# Design review: a minibinder for a bacterial DUF1330 protein

Target, a bacterial DUF1330 domain-containing protein (possibly a single domain of it): MPKGYLVGHFTLTDKARFMGEYGTKVVAILEECGGKVLVRGGPVAYREGETADIEVVVEFPDSEAAQQCLQSEAYRAIKAGRTDNSSGRLVIVDGV

Starting binder, 85 residues: GNFLDKFSKEELLYILKYVVKNYKEDDELFEKFMDQILSKEDYLEIAEEAVEWADEQGGNVTMNEVFEKEKELMIERAYEIIENR

Computed backbone of the complex, before any changes:
């Protein structure tokens, strides 16, 4: 079974609120769901196309685990910290 | 609150030192402990300080580095709170 990947590309419209309401708290939630944070705002070695302030990649045992994590009560409680303070994309995709 | 009242100052400092020493291996424990110590207002103030620090660095700071600075500030605030009990 392929792993599941939560992939995010966000432009932060309020960096401090994004961090304080979402970014700092979400890692523990993702890990509790079986997620492993592989990329979180590290330096960008190459960029082409639309830019973002932060790139995020989280690996899960499968895409269903990632979906269940985003549907969890713990994640829903902090989701507004991301959606109110950033724009961009968040997707869940299968690995190879 | 109730968590802070269950332990002596010395015990809280011991736990904080353990959490600080091990946070790279156990981020969940770090976050759960900090949630018992820091208020919502503390988290926002700390995040604001980390962003201000990043701005002072001239724009060559990654978001990962801002998050690391935030953790340093969280640790400092936790020590201050515990020491002032």
């Amino acid at each position: 079974m392929p792993k599941g990947y939560l992939v995010g590309h966000f432009t932060l419209t309020d960096k401090a609120r994004f961090m304080g309401e979402y970014g700092t708290k979400v890692v523990a939630i993702l890990e509790e769901c079986g997620g492993k944070v592989l990329v979180r705002g590290g330096p960008v070695a190459y960029r082409e196309g639309e830019t973002a302030d932060i790139e995020v990649v989280v690996e899960f045992p499968d895409s269903e685990a990632a979906q269940q994590c985003l549907q969890s009560e713990a994640y829903r409680a902090i989701k507004a910290g991301r959606t109110d303070n950033s724009s961009g994309r968040l997707v869940i995709v299968d690995g190879v | 609150g109730n968590f802070l009242d269950k332990f002596s100052k010395e015990e809280l400092l011991y736990i904080l030192k353990y959490v600080v020493k091990n946070y790279k291996e156990d981020d969940e424990l770090f976050e759960k402990f900090m949630d018992q110590i820091l208020s919502k207002e503390d988290y926002l103030e700390i995040a604001e300080e980390a962003v201000e620090w990043a701005d002072e660095q001239g724009g060559n700071v990654t978001m990962n580095e801002v998050f690391e600075k935030e953790k340093e500030l969280m640790i400092e605030r936790a020590y201050e709170i515990i020491e002032n009990r």

The site runs along a helical stretch of the target from K15 to E32 and takes in its strand residues L12, R40, D53 and I54 and its G41–P43 loop. The binder meets it with helices 3, 4 and 5 and the loop before helix 5.

All structures and binding effects here are computed, and none has been tested experimentally. Each mutant is built on and compared with the reference, the best design so far. Target residues are labeled as such, and all others belong to the binder.

## 1. E31L/A47L

E31 in helix 3 touches target A28, and A47 in helix 4 touches target A16. The mutant underperforms the starting design in silico by a wide margin, and no reliable complex emerges. Leucine may be too bulky for position 47, though either mutation could be responsible.

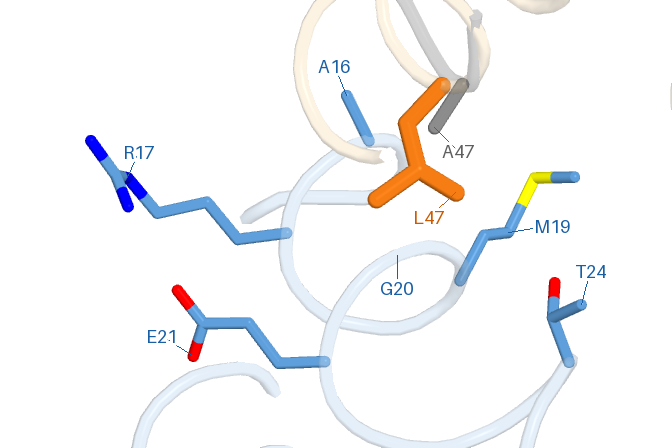
A47L, overlaid on the reference pose near target A16, M19 and G20, with the old side chain gray, the new one orange and target residues blue. In every panel, a dashed line is a polar contact in that particular model; the discussion ignores those that don't recur across predictions.

## 2. E31Q

This time E31, beside target A28, changes alone. Predicted affinity increases, and the mutant becomes the reference. Q31 keeps the same contact. Glutamine has nearly glutamate's shape without its charge, which may suit a surface carrying target E31 and E32.

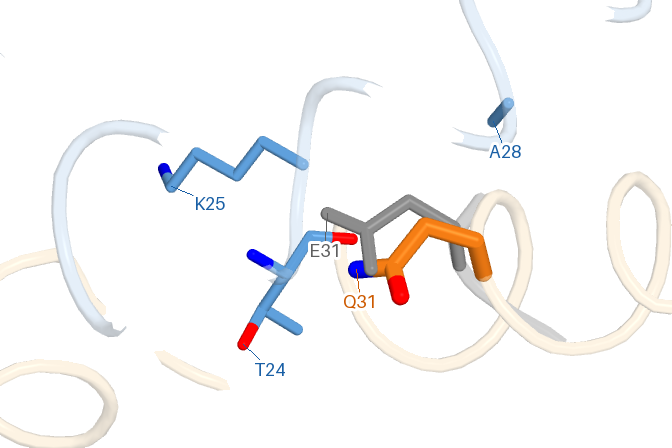
E31Q beside target T24, K25 and A28.

## 3. V66W

V66 in helix 5 rests against target M19. Tryptophan is predicted to impair binding severely, and the model cannot place the binder with confidence. The large indole ring probably does not fit the space that valine fills.

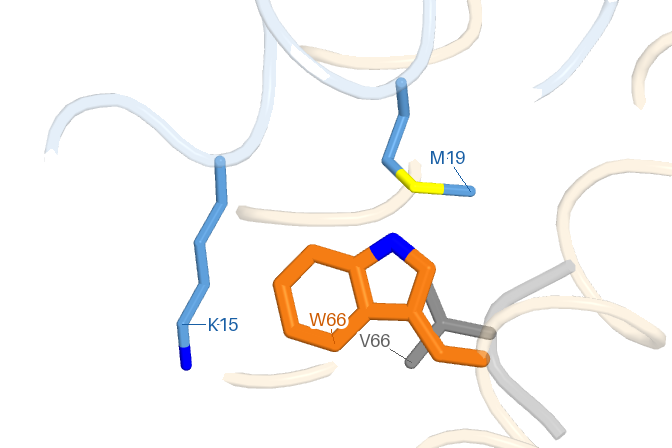
V66W with target K15 and M19.

## 4. D27E/E28I

In helix 3, D27 lies near the like charge of target E31, and E28 lies against the equally acidic target E32. The pair outperforms the reference in silico and is carried forward.

E27 reaches target V27 but remains near the charge of target E31. I28 contacts target A28, E31 and E32, and D35 gains a salt bridge to target K25. Trading a repulsive carboxylate for nonpolar contact is a plausible explanation, although neither mutation is tested alone.

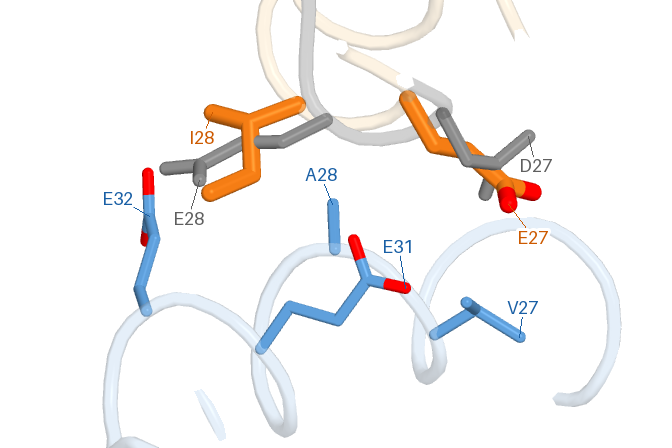
D27E and E28I facing target V27, A28, E31 and E32.

## 5. K32L/E70K

K32 forms a salt bridge with target E32, while E70 in helix 5 touches target M19 and hydrogen-bonds to target T24. Predicted affinity decreases sharply.

L32 makes no lasting contact. K70 keeps the glutamate's partners and adds a hydrogen bond to the backbone of target M19, but M63 loses touch with that methionine. The missing salt bridge may be costly, as may a lysine on a helix that also faces target R40.

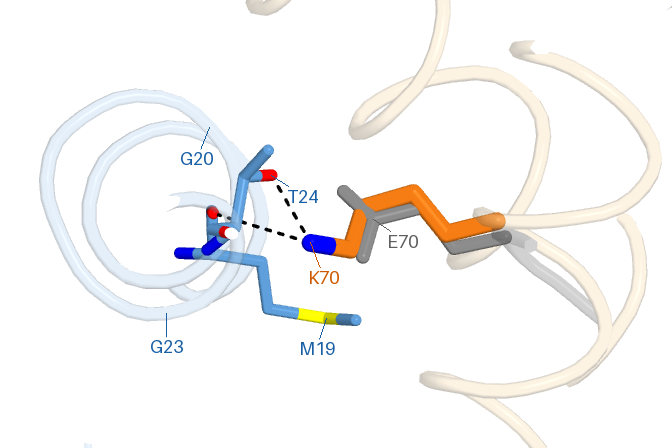
E70K near target M19, G20, G23 and T24.

## 6. E48F/V51E

Both helix 4 residues touch target A16, and V51 also touches target K15. The mutant falls far short of the reference in silico. F48 retains its contact, whereas E51 meets only target K15 and forms no salt bridge. Burying a carboxylate without a partner could explain the drop, but the phenylalanine may contribute.

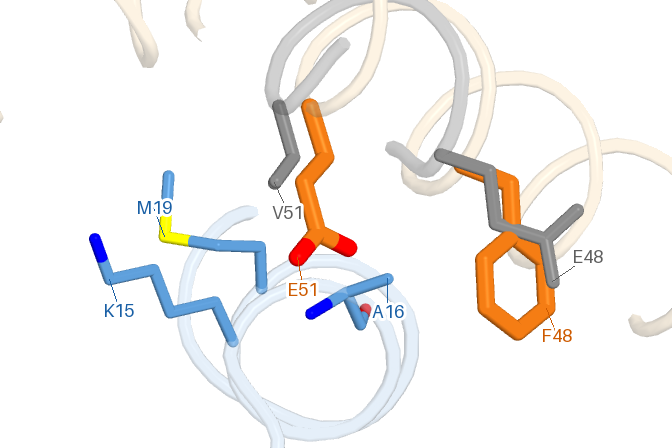
E48F and V51E beside target K15, A16 and M19.

## 7. A47K/E70Q

A47 sits against target A16, and E70 contacts target M19 and T24. Together the mutations are predicted to impair binding greatly, leaving no dependable pose. Lysine may crowd the target helix and bring positive charge near target R17, while the effect of neutralizing E70 cannot be separated out.

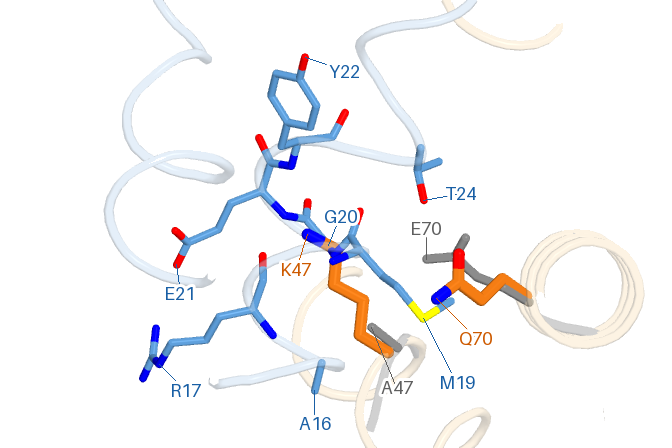
A47K and E70Q, overlaid on the reference pose near target A16, R17, M19, G20 and T24.

## 8. F67R

F67 in helix 5 lies against target M19, G23 and R40. With arginine here, predicted affinity decreases steeply.

R67 hydrogen-bonds to the backbone of target T24, but it leaves target M19 and G23 and puts a like charge beside target R40. N64 also loses its backbone hydrogen bond to target G41. The new polar contact apparently cannot make up for the repulsion and the lost aromatic packing.

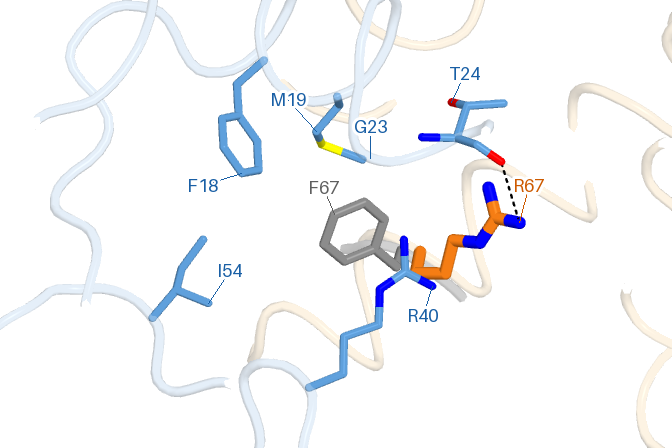
F67R among target M19, G23, T24, R40 and I54.

## 9. L44K/N64Q

L44 in helix 4 touches target A16 and R17, and N64 in helix 5 makes a backbone hydrogen bond with target G41. This mutant underperforms in silico.

Q64 preserves the bond and touches target G42. K44 has no stable partner, E48 loses target A16, and M63 loses target M19. A looser helix 4 seems the likelier cause, since lysine is a poor match for target R17.

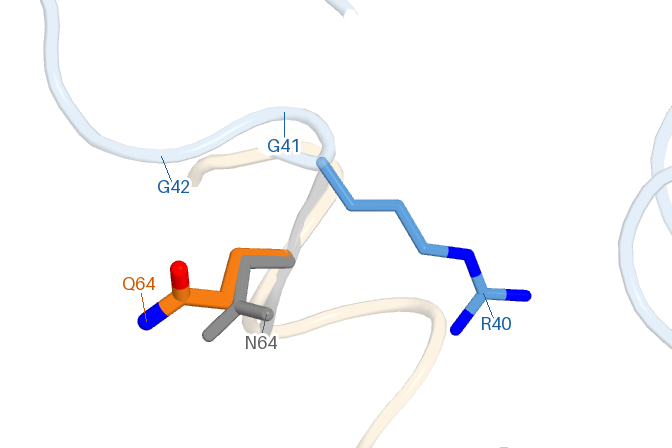
N64Q alongside target R40, G41 and G42.

## 10. Q31A/T62Y

Q31 touches target A28, and loop residue T62 touches target G42 and P43. Predicted affinity is essentially unchanged, so the reference stays.

A31 only grazes target A28, Y62 leans on target P43, and the salt bridge from D35 to target K25 disappears. Both positions may be tolerant, or a gain at one may offset a loss at the other.

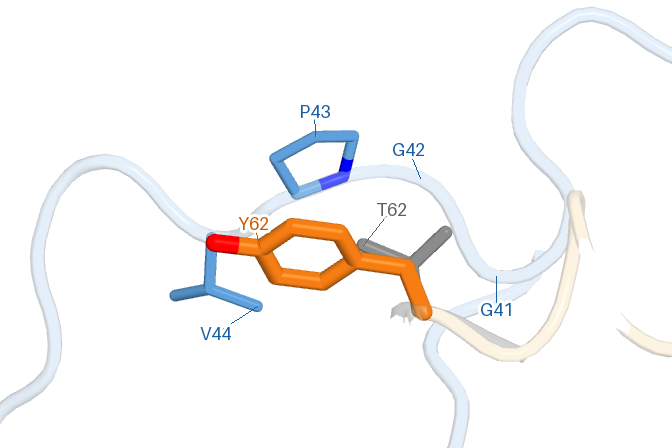
T62Y by the target G41–P43 loop and V44.

## 11. E27F/M63V

E27 touches target V27 near the charge of target E31. M63 in helix 5 reaches target L12, M19 and I54 and forms a backbone hydrogen bond with target G41. The mutant performs on par with the reference in silico and is not kept.

F27 spreads over target V27, A28 and E31. The shorter V63 keeps the backbone bond and target I54 but gives up target L12 and M19, and the D35 salt bridge is again absent. Better packing at 27 may balance poorer packing at 63.

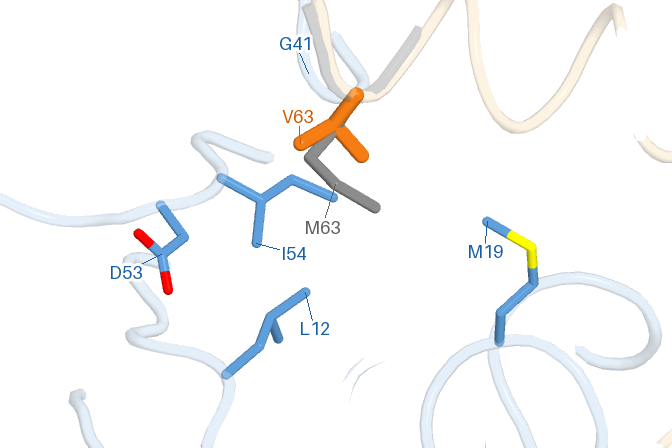
M63V with target L12, M19, G41, D53 and I54.

## 12. N2D/E25D

Neither N2 in helix 1 nor loop residue E25 contacts the target consistently. The pair is predicted to improve binding and becomes the reference. Both aspartates also stay off the target, and although E27 now touches target E31, the contacts do not explain the gain.

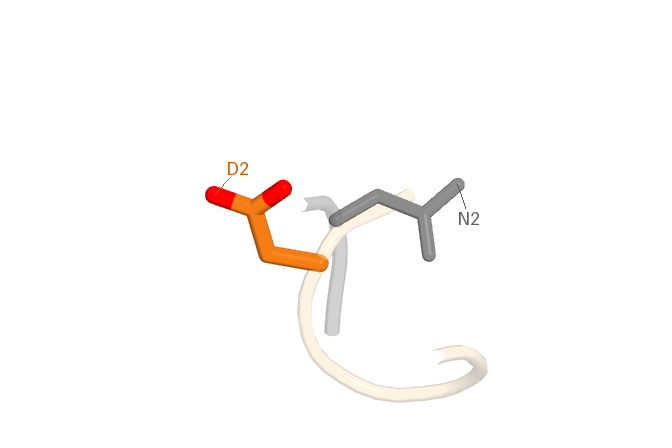
N2D, with no target residue close enough to draw.

## 13. A47M/M63L

In this reference A47 touches target A16 and M19, while M63 contacts target L12, M19, G41 and I54. Predicted affinity decreases drastically, and the binding mode becomes uncertain. Since the mutant with valine at 63 holds level, suspicion falls on added bulk at 47, though leucine could misfit in its own way.

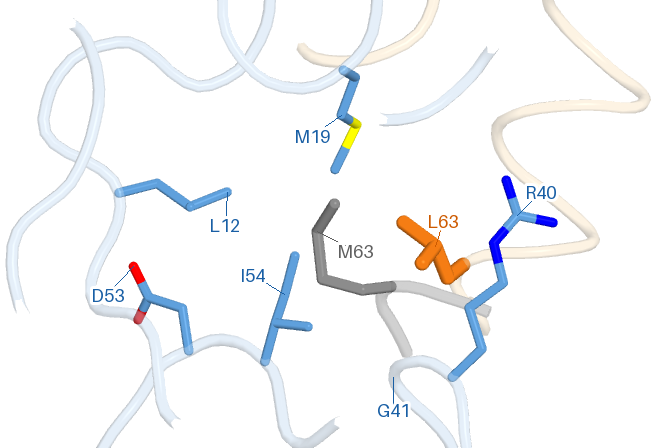
M63L near target L12, M19, G41 and I54.

## 14. Q31Y/N64E

Q31 contacts target A28, and N64 bonds through its backbone to target G41. The combination is predicted to impair binding. Y31 lies against target T24 instead of target A28, while E64 keeps the backbone bond and touches target G42. The contacts do not show which mutation is costly.

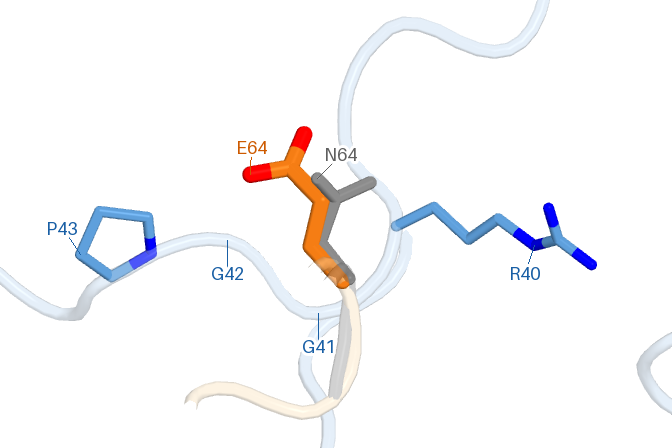
N64E next to target R40 and the target G41–P43 loop.

## 15. A47L/E70N

A47 touches target A16 and M19, and E70 contacts target M19 and hydrogen-bonds to target T24. In silico, the mutant underperforms badly.

L47 retains only target M19, and the shorter N70 scarcely reaches target T24, with no hydrogen bond. In helix 3, Q31 leaves target A28, and the K32 and D35 salt bridges both break. Such distant changes suggest that the binder shifts, perhaps pushed by the leucine.

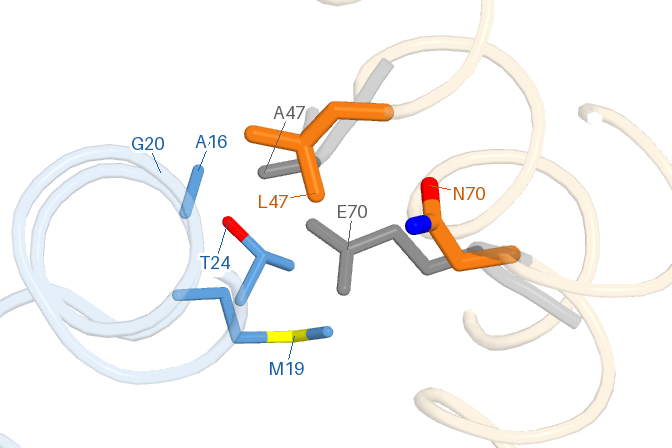
A47L and E70N around target A16, M19, G20 and T24.

## 16. A50P

A50 in helix 4 only brushes target M19. Proline causes a large decrease in predicted affinity. Its own contact is just as marginal, but A47 loses target M19. Lacking a backbone amide hydrogen, proline probably distorts the helix that positions A47 and V51.

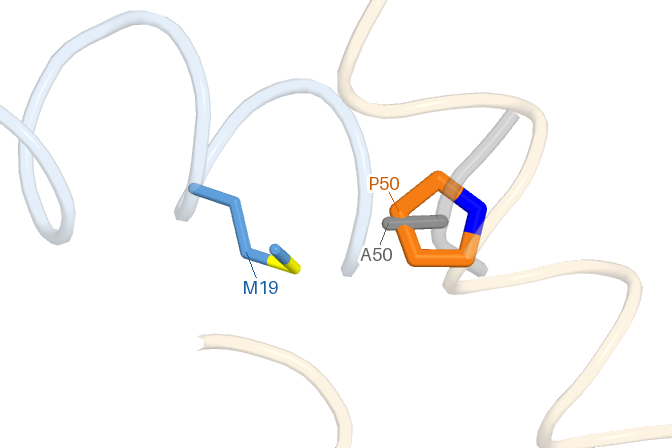
A50P near target M19.

## 17. Q31E/E70Y

Q31 touches target A28, and E70 contacts target M19 and T24. The mutant is predicted to impair binding substantially.

E31 forms a salt bridge with target K25. Y70 keeps both neighbors but not the hydrogen bond to target T24, M74 loses that threonine, and M63 loses its backbone bond to target G41. Tyrosine probably displaces helix 5, and the pair also undoes the favorable E31Q.

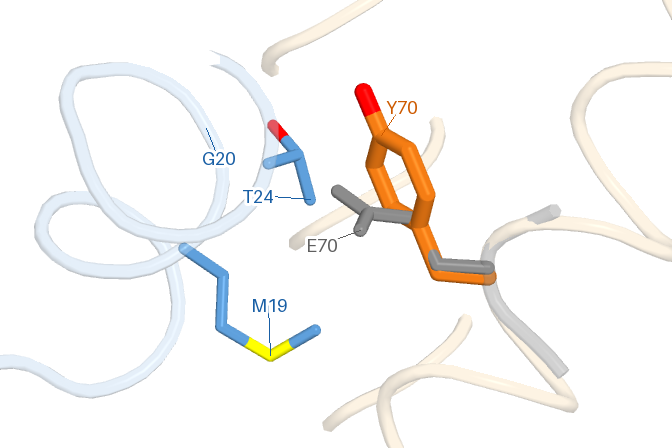
E70Y with target M19, G20 and T24.

## The final design

The best design is mutant 12, which carries N2D/E25D/D27E/E28I/E31Q. It far outperforms the starting binder in silico, and its interface is modeled with confidence.

Final sequence: GDFLDKFSKEELLYILKYVVKNYKDDEILFQKFMDQILSKEDYLEIAEEAVEWADEQGGNVTMNEVFEKEKELMIERAYEIIENR

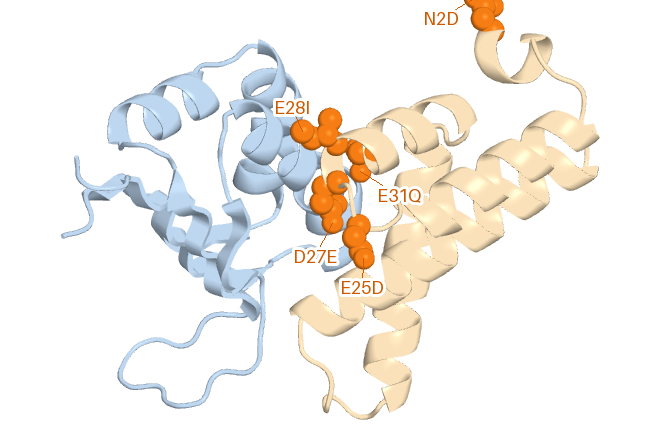
The final complex, with the target pale blue, the binder pale orange and side chains that differ from the start as orange spheres.

## What the target wants

The predictions favor a largely nonpolar core around target M19, formed by A47, M63, V66 and F67. Single mutations argue against tryptophan at 66, arginine at 67 and proline at 50 in helix 4. Position 47 appears to need a small residue, and position 70 a glutamate that hydrogen-bonds to target T24. Every replacement at either fares much worse in silico, though always alongside a second mutation.

Around that core, the models favor keeping L44 and V51 nonpolar against target K15–R17, with positions 63 and 64 placed to make backbone hydrogen bonds to target G41. Side chains at 62 and 63 may have some latitude.

On helix 3, the predictions favor fewer acidic residues facing the target's A28–E32 patch, with neutral glutamine at 31 and, on paired evidence, isoleucine at 28. K32 is worth keeping opposite target E32, while the D35 salt bridge to target K25 seems less essential. Avoid adding bulk to the core or positive charge near target R17 and R40.